Interviewer: What is the target?

Designer: A Gnk2-homologous domain of cysteine-rich receptor-like protein kinase 14 from Arabidopsis thaliana. The binder is a nanobody. Every structure and binding effect we discuss is computed, and none is measured.

Interviewer: Here are the sequences, each numbered sequentially rather than by an antibody scheme.

Target: QECGKTGFFVPQSRYETNRGLLLSSLPSNVSARGGFYNSSIGQGPDRVYALGMCIEGAEPDVCSDCIEYASNLLLDTCLNQTEGLAWPEKRILCMVRYSNSSF

Starting nanobody: QVQLVESGGGLVQTGDSLRLSCAASGRTRLPVTAGWFRQAPGKERELVAAISYSGRRKYYADFAKGRFTISRDNAKNMLYLRMSSLKPEDTAVYYCAANQNAELTIDPEEYEYWGQGTQVTVSS

Backbone model:
Amino acid sequence: QECGKTGFFVPQSRYETNRGLLLSSLPSNVSARGGFYNSSIGQGPDRVYALGMCIEGAEPDVCSDCIEYASNLLLDTCLNQTEGLAWPEKRILCMVRYSNSSF
Amino acid sequence: QVQLVESGGGLVQTGDSLRLSCAASGRTRLPVTAGWFRQAPGKERELVAAISYSGRRKYYADFAKGRFTISRDNAKNMLYLRMSSLKPEDTAVYYCAANQNAELTIDPEEYEYWGQGTQVTVSS
Repeated sequence: QECGKTGFFVPQSRYETNRGLLLSSLPSNVSARGGFYNSSIGQGPDRVYALGMCIEGAEPDVCSDCIEYASNLLLDTCLNQTEGLAWPEKRILCMVRYSNSSF
Repeated sequence: QVQLVESGGGLVQTGDSLRLSCAASGRTRLPVTAGWFRQAPGKERELVAAISYSGRRKYYADFAKGRFTISRDNAKNMLYLRMSSLKPEDTAVYYCAANQNAELTIDPEEYEYWGQGTQVTVSS
């Protein structure tokens, strides 16, 4: 994974809460929409944007599982950065990105 | 690097139950796919069970179906194997293994990380 280097949020902030909620929604939403989903939650400085995607043709359960892994990796390793990107390193079956700026 | 450590092996009698545990050592995280293999003397290492990251997908070898249960606790970074109705033919060294592939596999060559093994011996 890669964590952003230029922006940081305060622990237990609204941004952190919104990041958690949005990332936790990705596994079901990405798999239900054929392997691509972007969305946002919050307003102003607390708004978080996220994207999840799986490779074309991935089975829905495999896609959902991969997105869940990548999302939790970000939550565990990008502790207070406003941006992050994760994927499983050996086979890139999916990726998850979040940011404080739209993309 | 992920390093895996098994525990819970031992000597039991036919019909007993035993629970194996596997922890990722240090500050590492259990990879996407995790599983248990076993190897009896003179035999090749064989898959016992595998589990996906979410736990929603599981695979069991035929000899394990109905008797063994694989589970994981991602918050604790732990993998488990509950073995019940144990038989002498279950005697083997049991290994925890994991890889970053989200698809489950029975092929030991696909697993990147291995524990040192824990001995399970089932007496008649």

Where is the site?

Designer: Mostly on a helical stretch of the target, from D61 to T77. It has acidic residues, including D65, E68 and D76, alongside the greasier V62, C66, Y69 and L73. A neighbouring loop adds P88, L93 and the basic K90 and R91. The nanobody starts with CDR1 near Y69 and D76, CDR2 around D65, and CDR3 reaching the loop.

Interviewer: The first step is R29Y, in the binder's CDR1. What happens?

Designer: Predicted binding is about the same. The arginine forms a salt bridge with the target's D76, whereas tyrosine rests on L73. Hydrophobic contact may offset the lost charge pair. The starting design remains the running best.

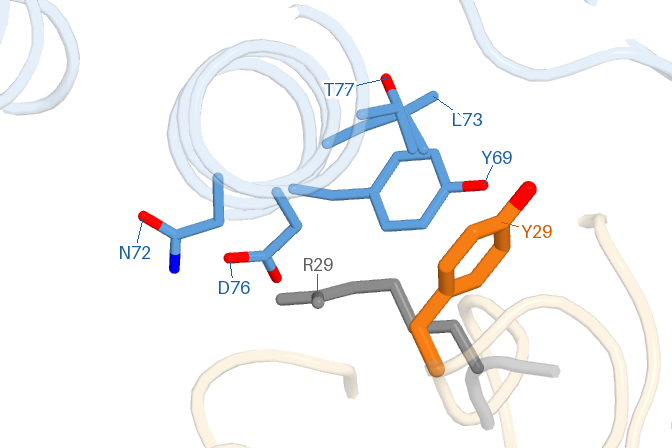
R29Y near the target's L73 and D76, with the old side chain gray, the new one orange and target residues blue. The close-ups each come from a single predicted structure, whose polar contacts are dashed; the text follows the consensus of the predictions, so the two can differ.

Interviewer: What about V32K with Q100M?

Designer: The pair is expected to hurt, so neither stays. The binder's V32 sits against the target's Y69, and Q100 hydrogen-bonds to it. After the mutations, no reliable binding arrangement emerges. A charge may suit that aromatic ring poorly, but the two effects can't be separated.

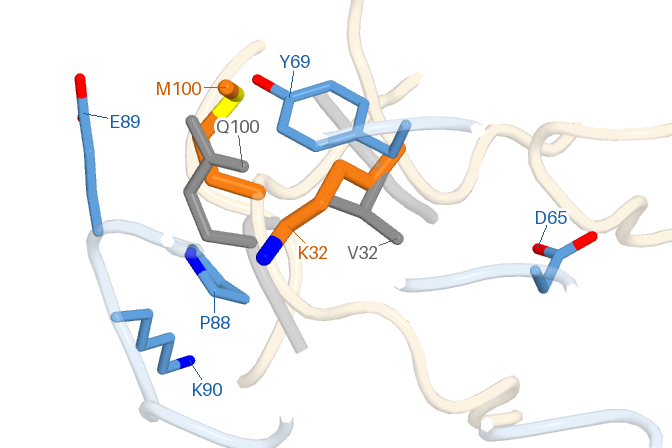
V32K and Q100M with the target's D65, Y69 and K90.

Interviewer: And S52P, in CDR2?

Designer: That is a poorer predicted binder, and it is dropped. Serine hydrogen-bonds to the target's D65, while with proline the docking becomes uncertain. Proline's ring restricts the backbone, which may distort this loop.

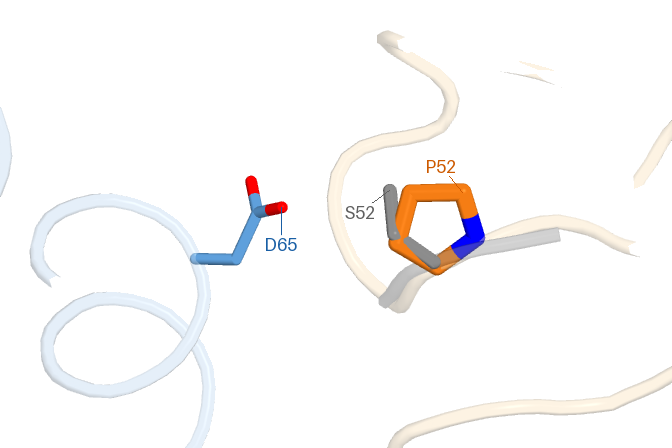
S52P beside the target's D65.

Interviewer: How does A102V fare in CDR3?

Designer: It is expected to be a stronger binder and becomes the running best. Alanine only grazes the target's V62, C66 and L93, but valine settles against C66 and L93, probably filling a hydrophobic gap. The binder's E110 also gains a salt bridge and backbone hydrogen bond to K90, while Q100 loses its bond to Y69.

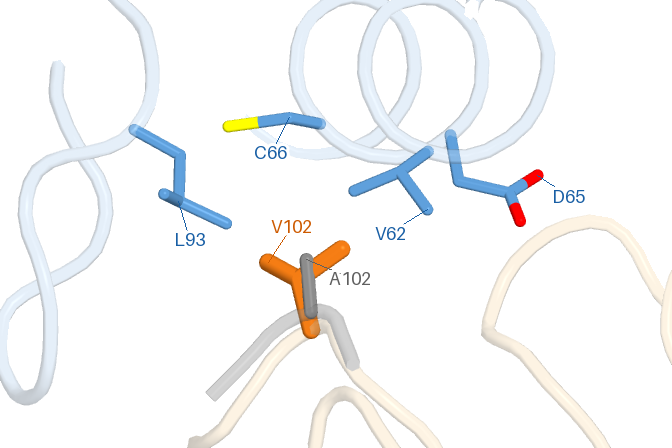
A102V among the target's V62, C66 and L93.

Interviewer: Next come R29I and V32I.

Designer: Predicted binding is stronger, and both are carried forward. Position 29 gives up its salt bridge with the target's D76 and lies across Y69, N72 and L73, while position 32 stays on Y69. The binder's E110 loses its links to K90. More nonpolar coverage around Y69 plausibly outweighs those losses, though neither mutation can claim the credit alone.

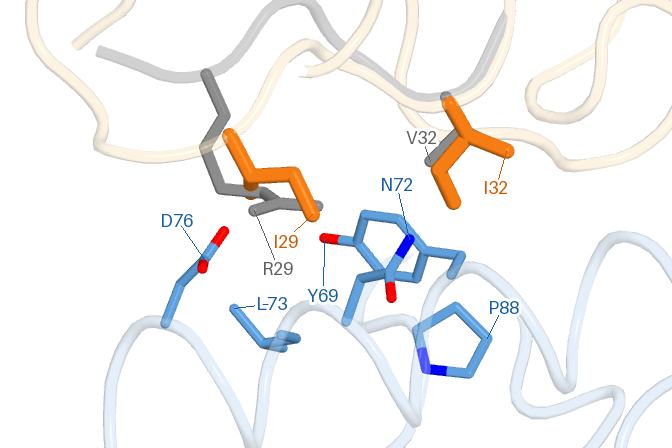
R29I and V32I near the target's Y69, N72 and L73.

Interviewer: What does E112D do in CDR3?

Designer: It is predicted to be advantageous and joins the running best. The shorter acid keeps the salt bridge to the target's K90 without lying against it. The binder's N99 now hydrogen-bonds to K90, N101 meets R91 and E103 meets L93, although I29 leaves N72. The shorter reach may let CDR3 settle more closely.

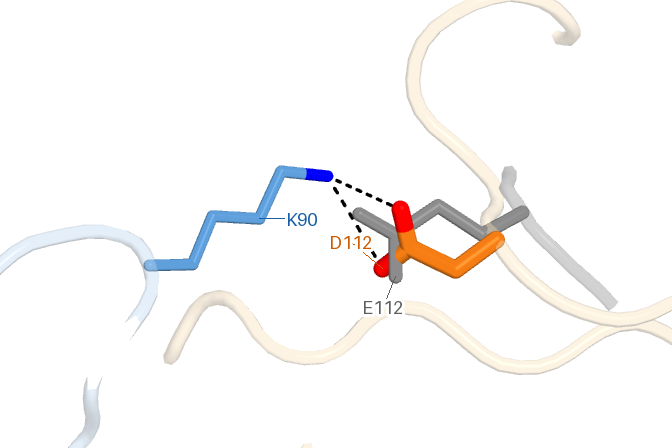
E112D beside the target's K90.

Interviewer: Then N101L?

Designer: It is predicted to be tolerated, with no real gain, so the running best stands. Asparagine touches the target's R91, and leucine spans K90 and R91, whose long side chains offer nonpolar surface. The binder's L30 gains contact with N72 and Q100 bonds to Y69, but N99 releases K90 and E103 releases L93. These shifts may cancel.

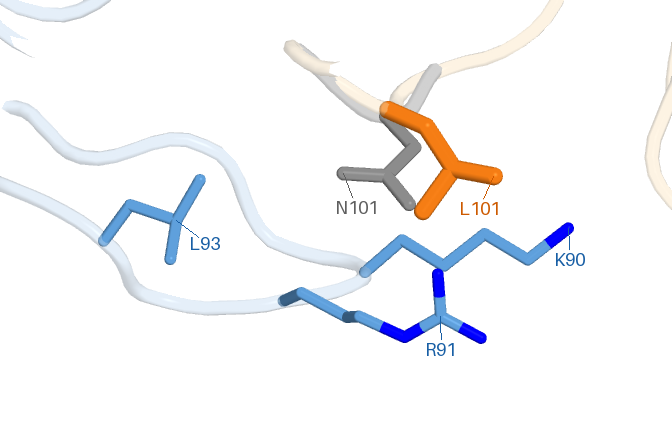
N101L with the target's K90, R91 and L93.

Interviewer: What about I32R, S52K, R57S and N101H together?

Designer: Predicted binding is much weaker, and all are discarded. In the running best, I32 contacts the target's Y69, S52 and R57 bond with D65, and N101 rests on R91. The variant has no dependable placement. Crowding from long charged side chains or the loss of R57's salt bridge could be responsible.

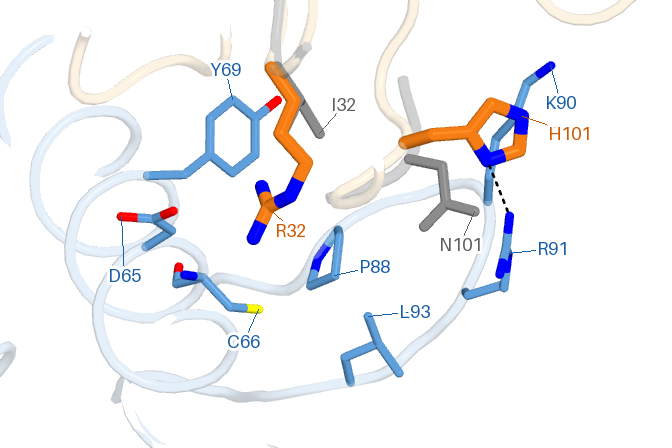
I32R and N101H with the target's Y69, K90 and R91.

Interviewer: And L30T, N99T, Q100L and N101G?

Designer: This set is expected to be a weaker binder and isn't kept. Position 30 stays peripheral, and T99 preserves the hydrogen bond to the target's K90. However, Q100's contact with K90 and N101's with R91 give way to glancing touches around the loop. That thinner packing may be the cost.

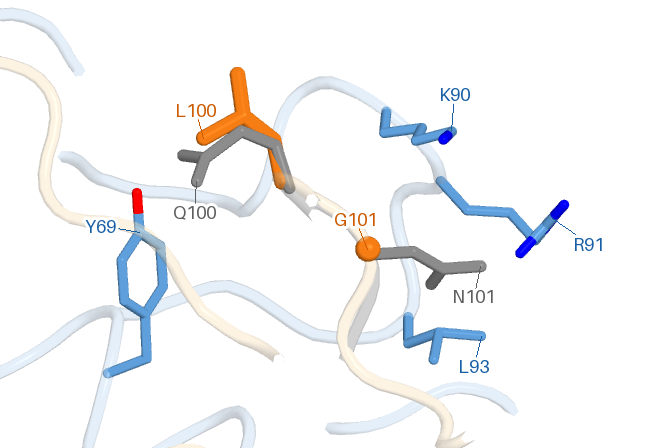
Q100L and N101G near the target's K90 and R91.

Interviewer: How about N101D with E110K?

Designer: Predicted binding hardly changes, so neither is adopted. The binder's D101 and E103 form salt bridges with the target's R91. Position 110, which has regained its links to K90 in the running best, keeps the backbone hydrogen bond but loses the salt bridge. V102 also leaves P88, and E103 leaves L93. It looks like an even trade.

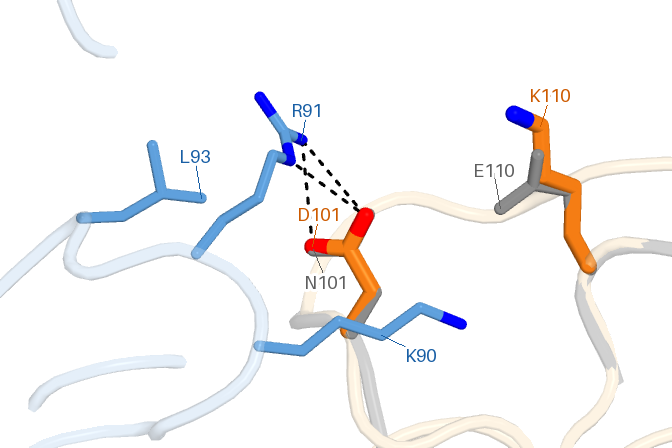
N101D and E110K with the target's K90 and R91.

Interviewer: What does N99T do alone?

Designer: It is expected to hurt considerably, so asparagine stays. Threonine now merely brushes the target's K90 instead of hydrogen-bonding to it. The binder's E103 slips off L93, while Q100 gains a bond to Y69. These contacts don't fully explain the large drop, since N101L loses the same ones at little cost.

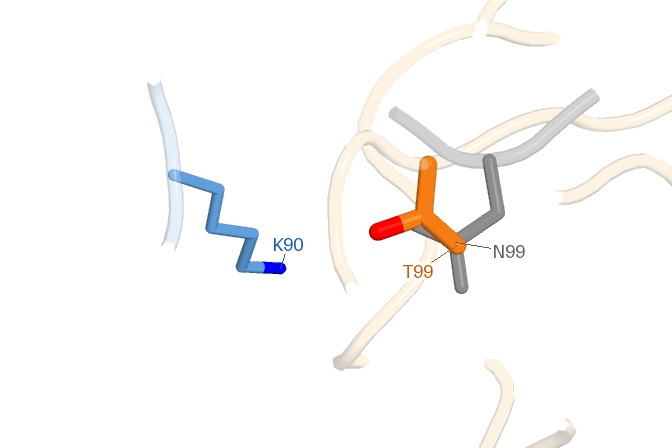
N99T beside the target's K90.

Interviewer: Next are T28N, S52M, Y53K and S54N.

Designer: That is a far poorer predicted binder, and it is set aside. T28 only skims the target's T77, but S52 and S54 hydrogen-bond to D65, and Y53 lies on E68 and Y69 while bonding to N72. With these replaced, no trustworthy complex is modelled. Disruption of CDR2 is the likeliest cause.

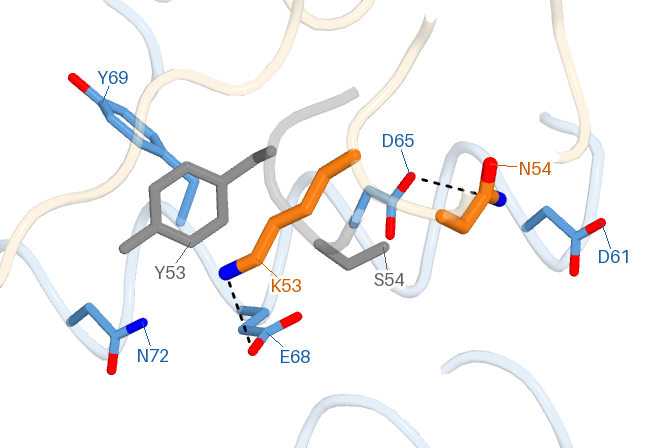
Y53K and S54N with the target's D65, E68, Y69 and N72.

Interviewer: And L30T, A34M, N101L and I106F?

Designer: Together they are expected to help, giving a new running best. L101 again covers the target's K90 and R91. T30 stays marginal, and positions 34 and 106 make no lasting target contact before or after. The binder's V102 gains contact with D65 and E103 with V62, while N99 and E110 lose hydrogen bonds to K90. Since N101L alone is neutral, the others probably contribute, perhaps by shaping the loops.

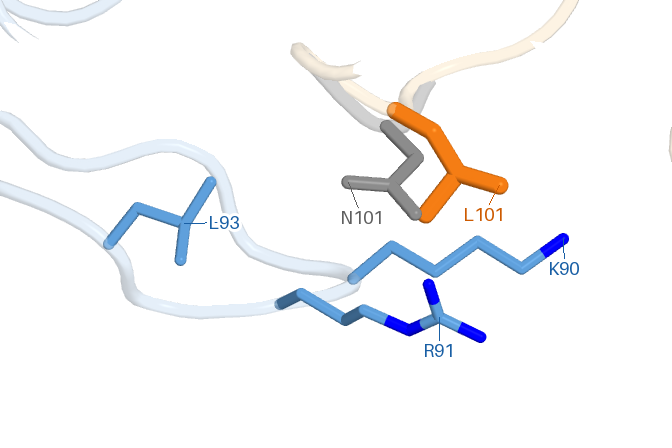
N101L beside the target's K90, R91 and L93.

Interviewer: What about Y53L with D112N?

Designer: They are predicted to be highly damaging, and neither is retained. Leucine still touches the target's Y69 but loses tyrosine's contact with E68 and hydrogen bond to N72. Uncharged N112 gives up the K90 salt bridge, and the binder's E103 leaves V62. Either mutation could account for much of the drop.

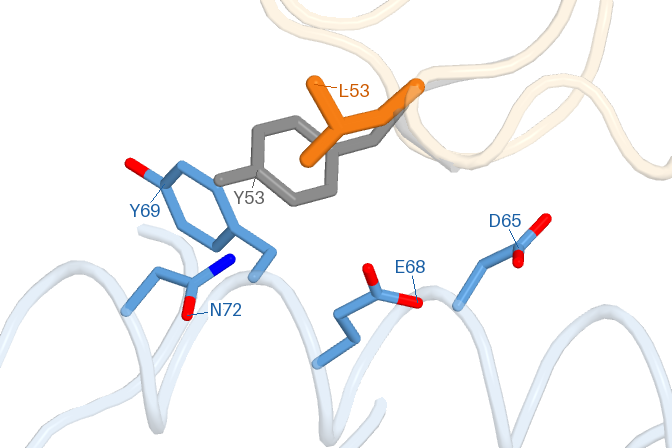
Y53L among the target's E68, Y69 and N72.

Interviewer: How do P31I and S52G fare?

Designer: They make a better predicted binder, and both enter the running best. I31 lightly touches the target's Y69, where proline makes no steady contact. G52 loses serine's hydrogen bond to D65, but the backbone of the binder's Y53 gains one. I29 adds a backbone bond to Y69 and contact with L73, while E103 leaves V62. Removing a rigid ring and a side chain may let both loops fit better.

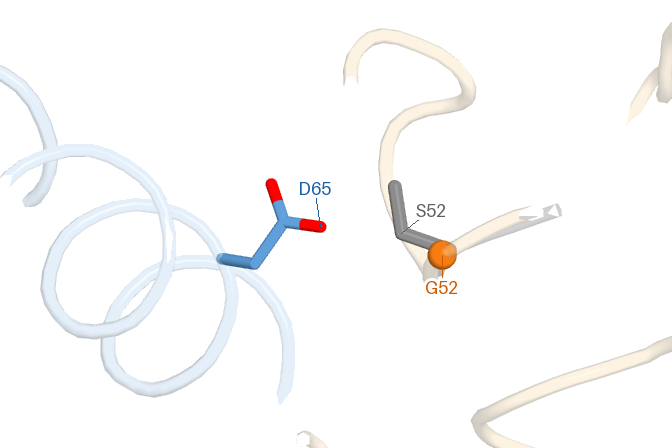
S52G beside the target's D65.

Interviewer: Then L101V?

Designer: Predicted binding is essentially level, and leucine stays. The shorter valine holds on to the target's K90 but no longer reaches R91, and the binder's E103 leaves L93. Those contacts seem dispensable here.

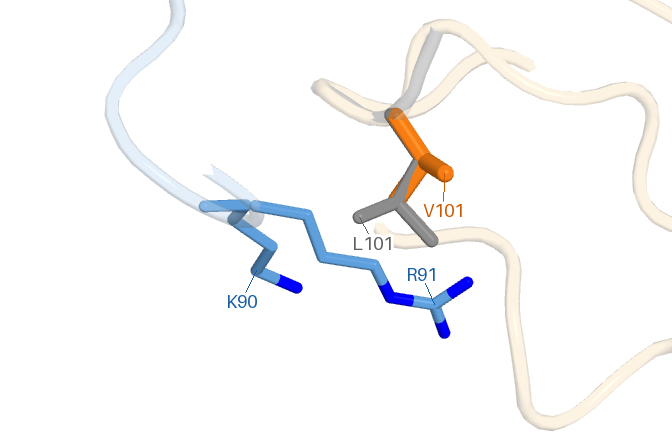
L101V with the target's K90 and R91.

Interviewer: What about I29L, I32Y, R57M and V102F?

Designer: This is expected to be a much weaker binder, so it is dropped. The nanobody shifts. Positions 29 and 32 lose the target's Y69, and position 57 loses its D65 salt bridge. F102 keeps C66 and L93 but trades P88 for D65 and Y69. New CDR1 hydrogen bonds to Y69, N72 and D76 apparently can't replace those that Y53 and S54 lose. The added rings may push the binder out of place.

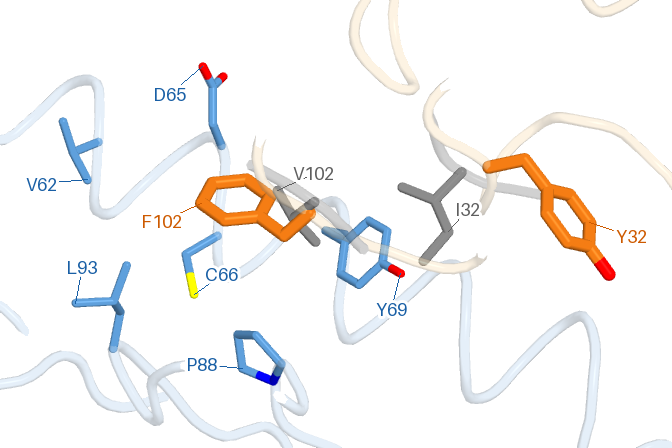
V102F and I32Y near the target's C66, Y69 and L93, with the old binder laid onto the new pose.

Interviewer: And I29L, I31F, I32L and R56Y?

Designer: Predicted binding is far weaker, leaving the running best unchanged. L29 loses the target's Y69 and L73, and F31 loses isoleucine's light touch on Y69, though L32 stays on that ring. Y56 rests on D61, giving up arginine's hydrogen bond to S64 and salt bridges with D65 and E68. Both CDR1 shape and CDR2 charge may matter.

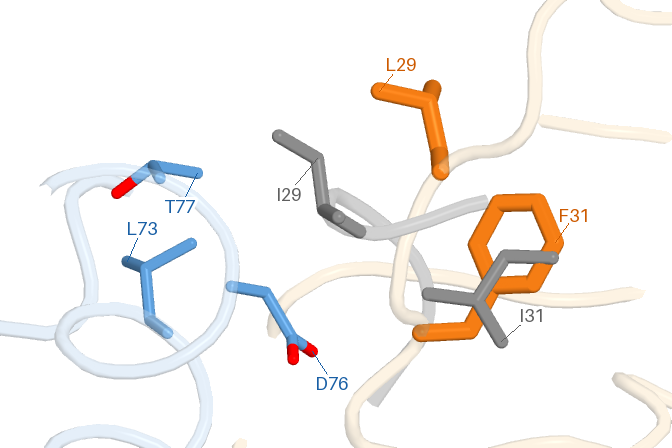
I29L and I31F near the target's L73, D76 and T77.

Interviewer: Which design is best overall?

Designer: The one carrying R29I, L30T, P31I, V32I, A34M, S52G, N101L, A102V, I106F and E112D. It is expected to be a much stronger binder than the start, and its interface is modelled with confidence.

Final nanobody: QVQLVESGGGLVQTGDSLRLSCAASGRTITIITMGWFRQAPGKERELVAAIGYSGRRKYYADFAKGRFTISRDNAKNMLYLRMSSLKPEDTAVYYCAANQLVELTFDPEEYDYWGQGTQVTVSS

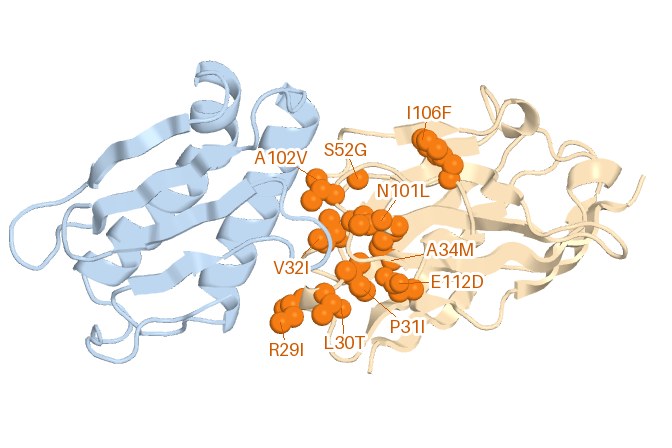
The final complex, with the target pale blue, the binder pale orange and side chains that differ from the start as orange spheres.

Interviewer: So what does this target want from a binder?

Designer: The predictions favor moderately sized hydrophobic side chains on its nonpolar surfaces: isoleucines at binder positions 29 and 32 against the target's Y69 and L73, and valine at 102 against C66, P88 and L93. In CDR2, they favor a small residue at 52, Y53 reaching E68, Y69 and N72, S54 bonding to D65, and arginines at 56 and 57 facing the acidic helix. Near the target's K90, they favor aspartate at 112 and asparagine over threonine at 99, while 101 accepts several side chains.

They argue against proline or bulk at 52, charged or aromatic residues at 32, and stripping away CDR2's polar contacts. Most of those warnings come from combined mutations, so the blame on any one position remains an inference.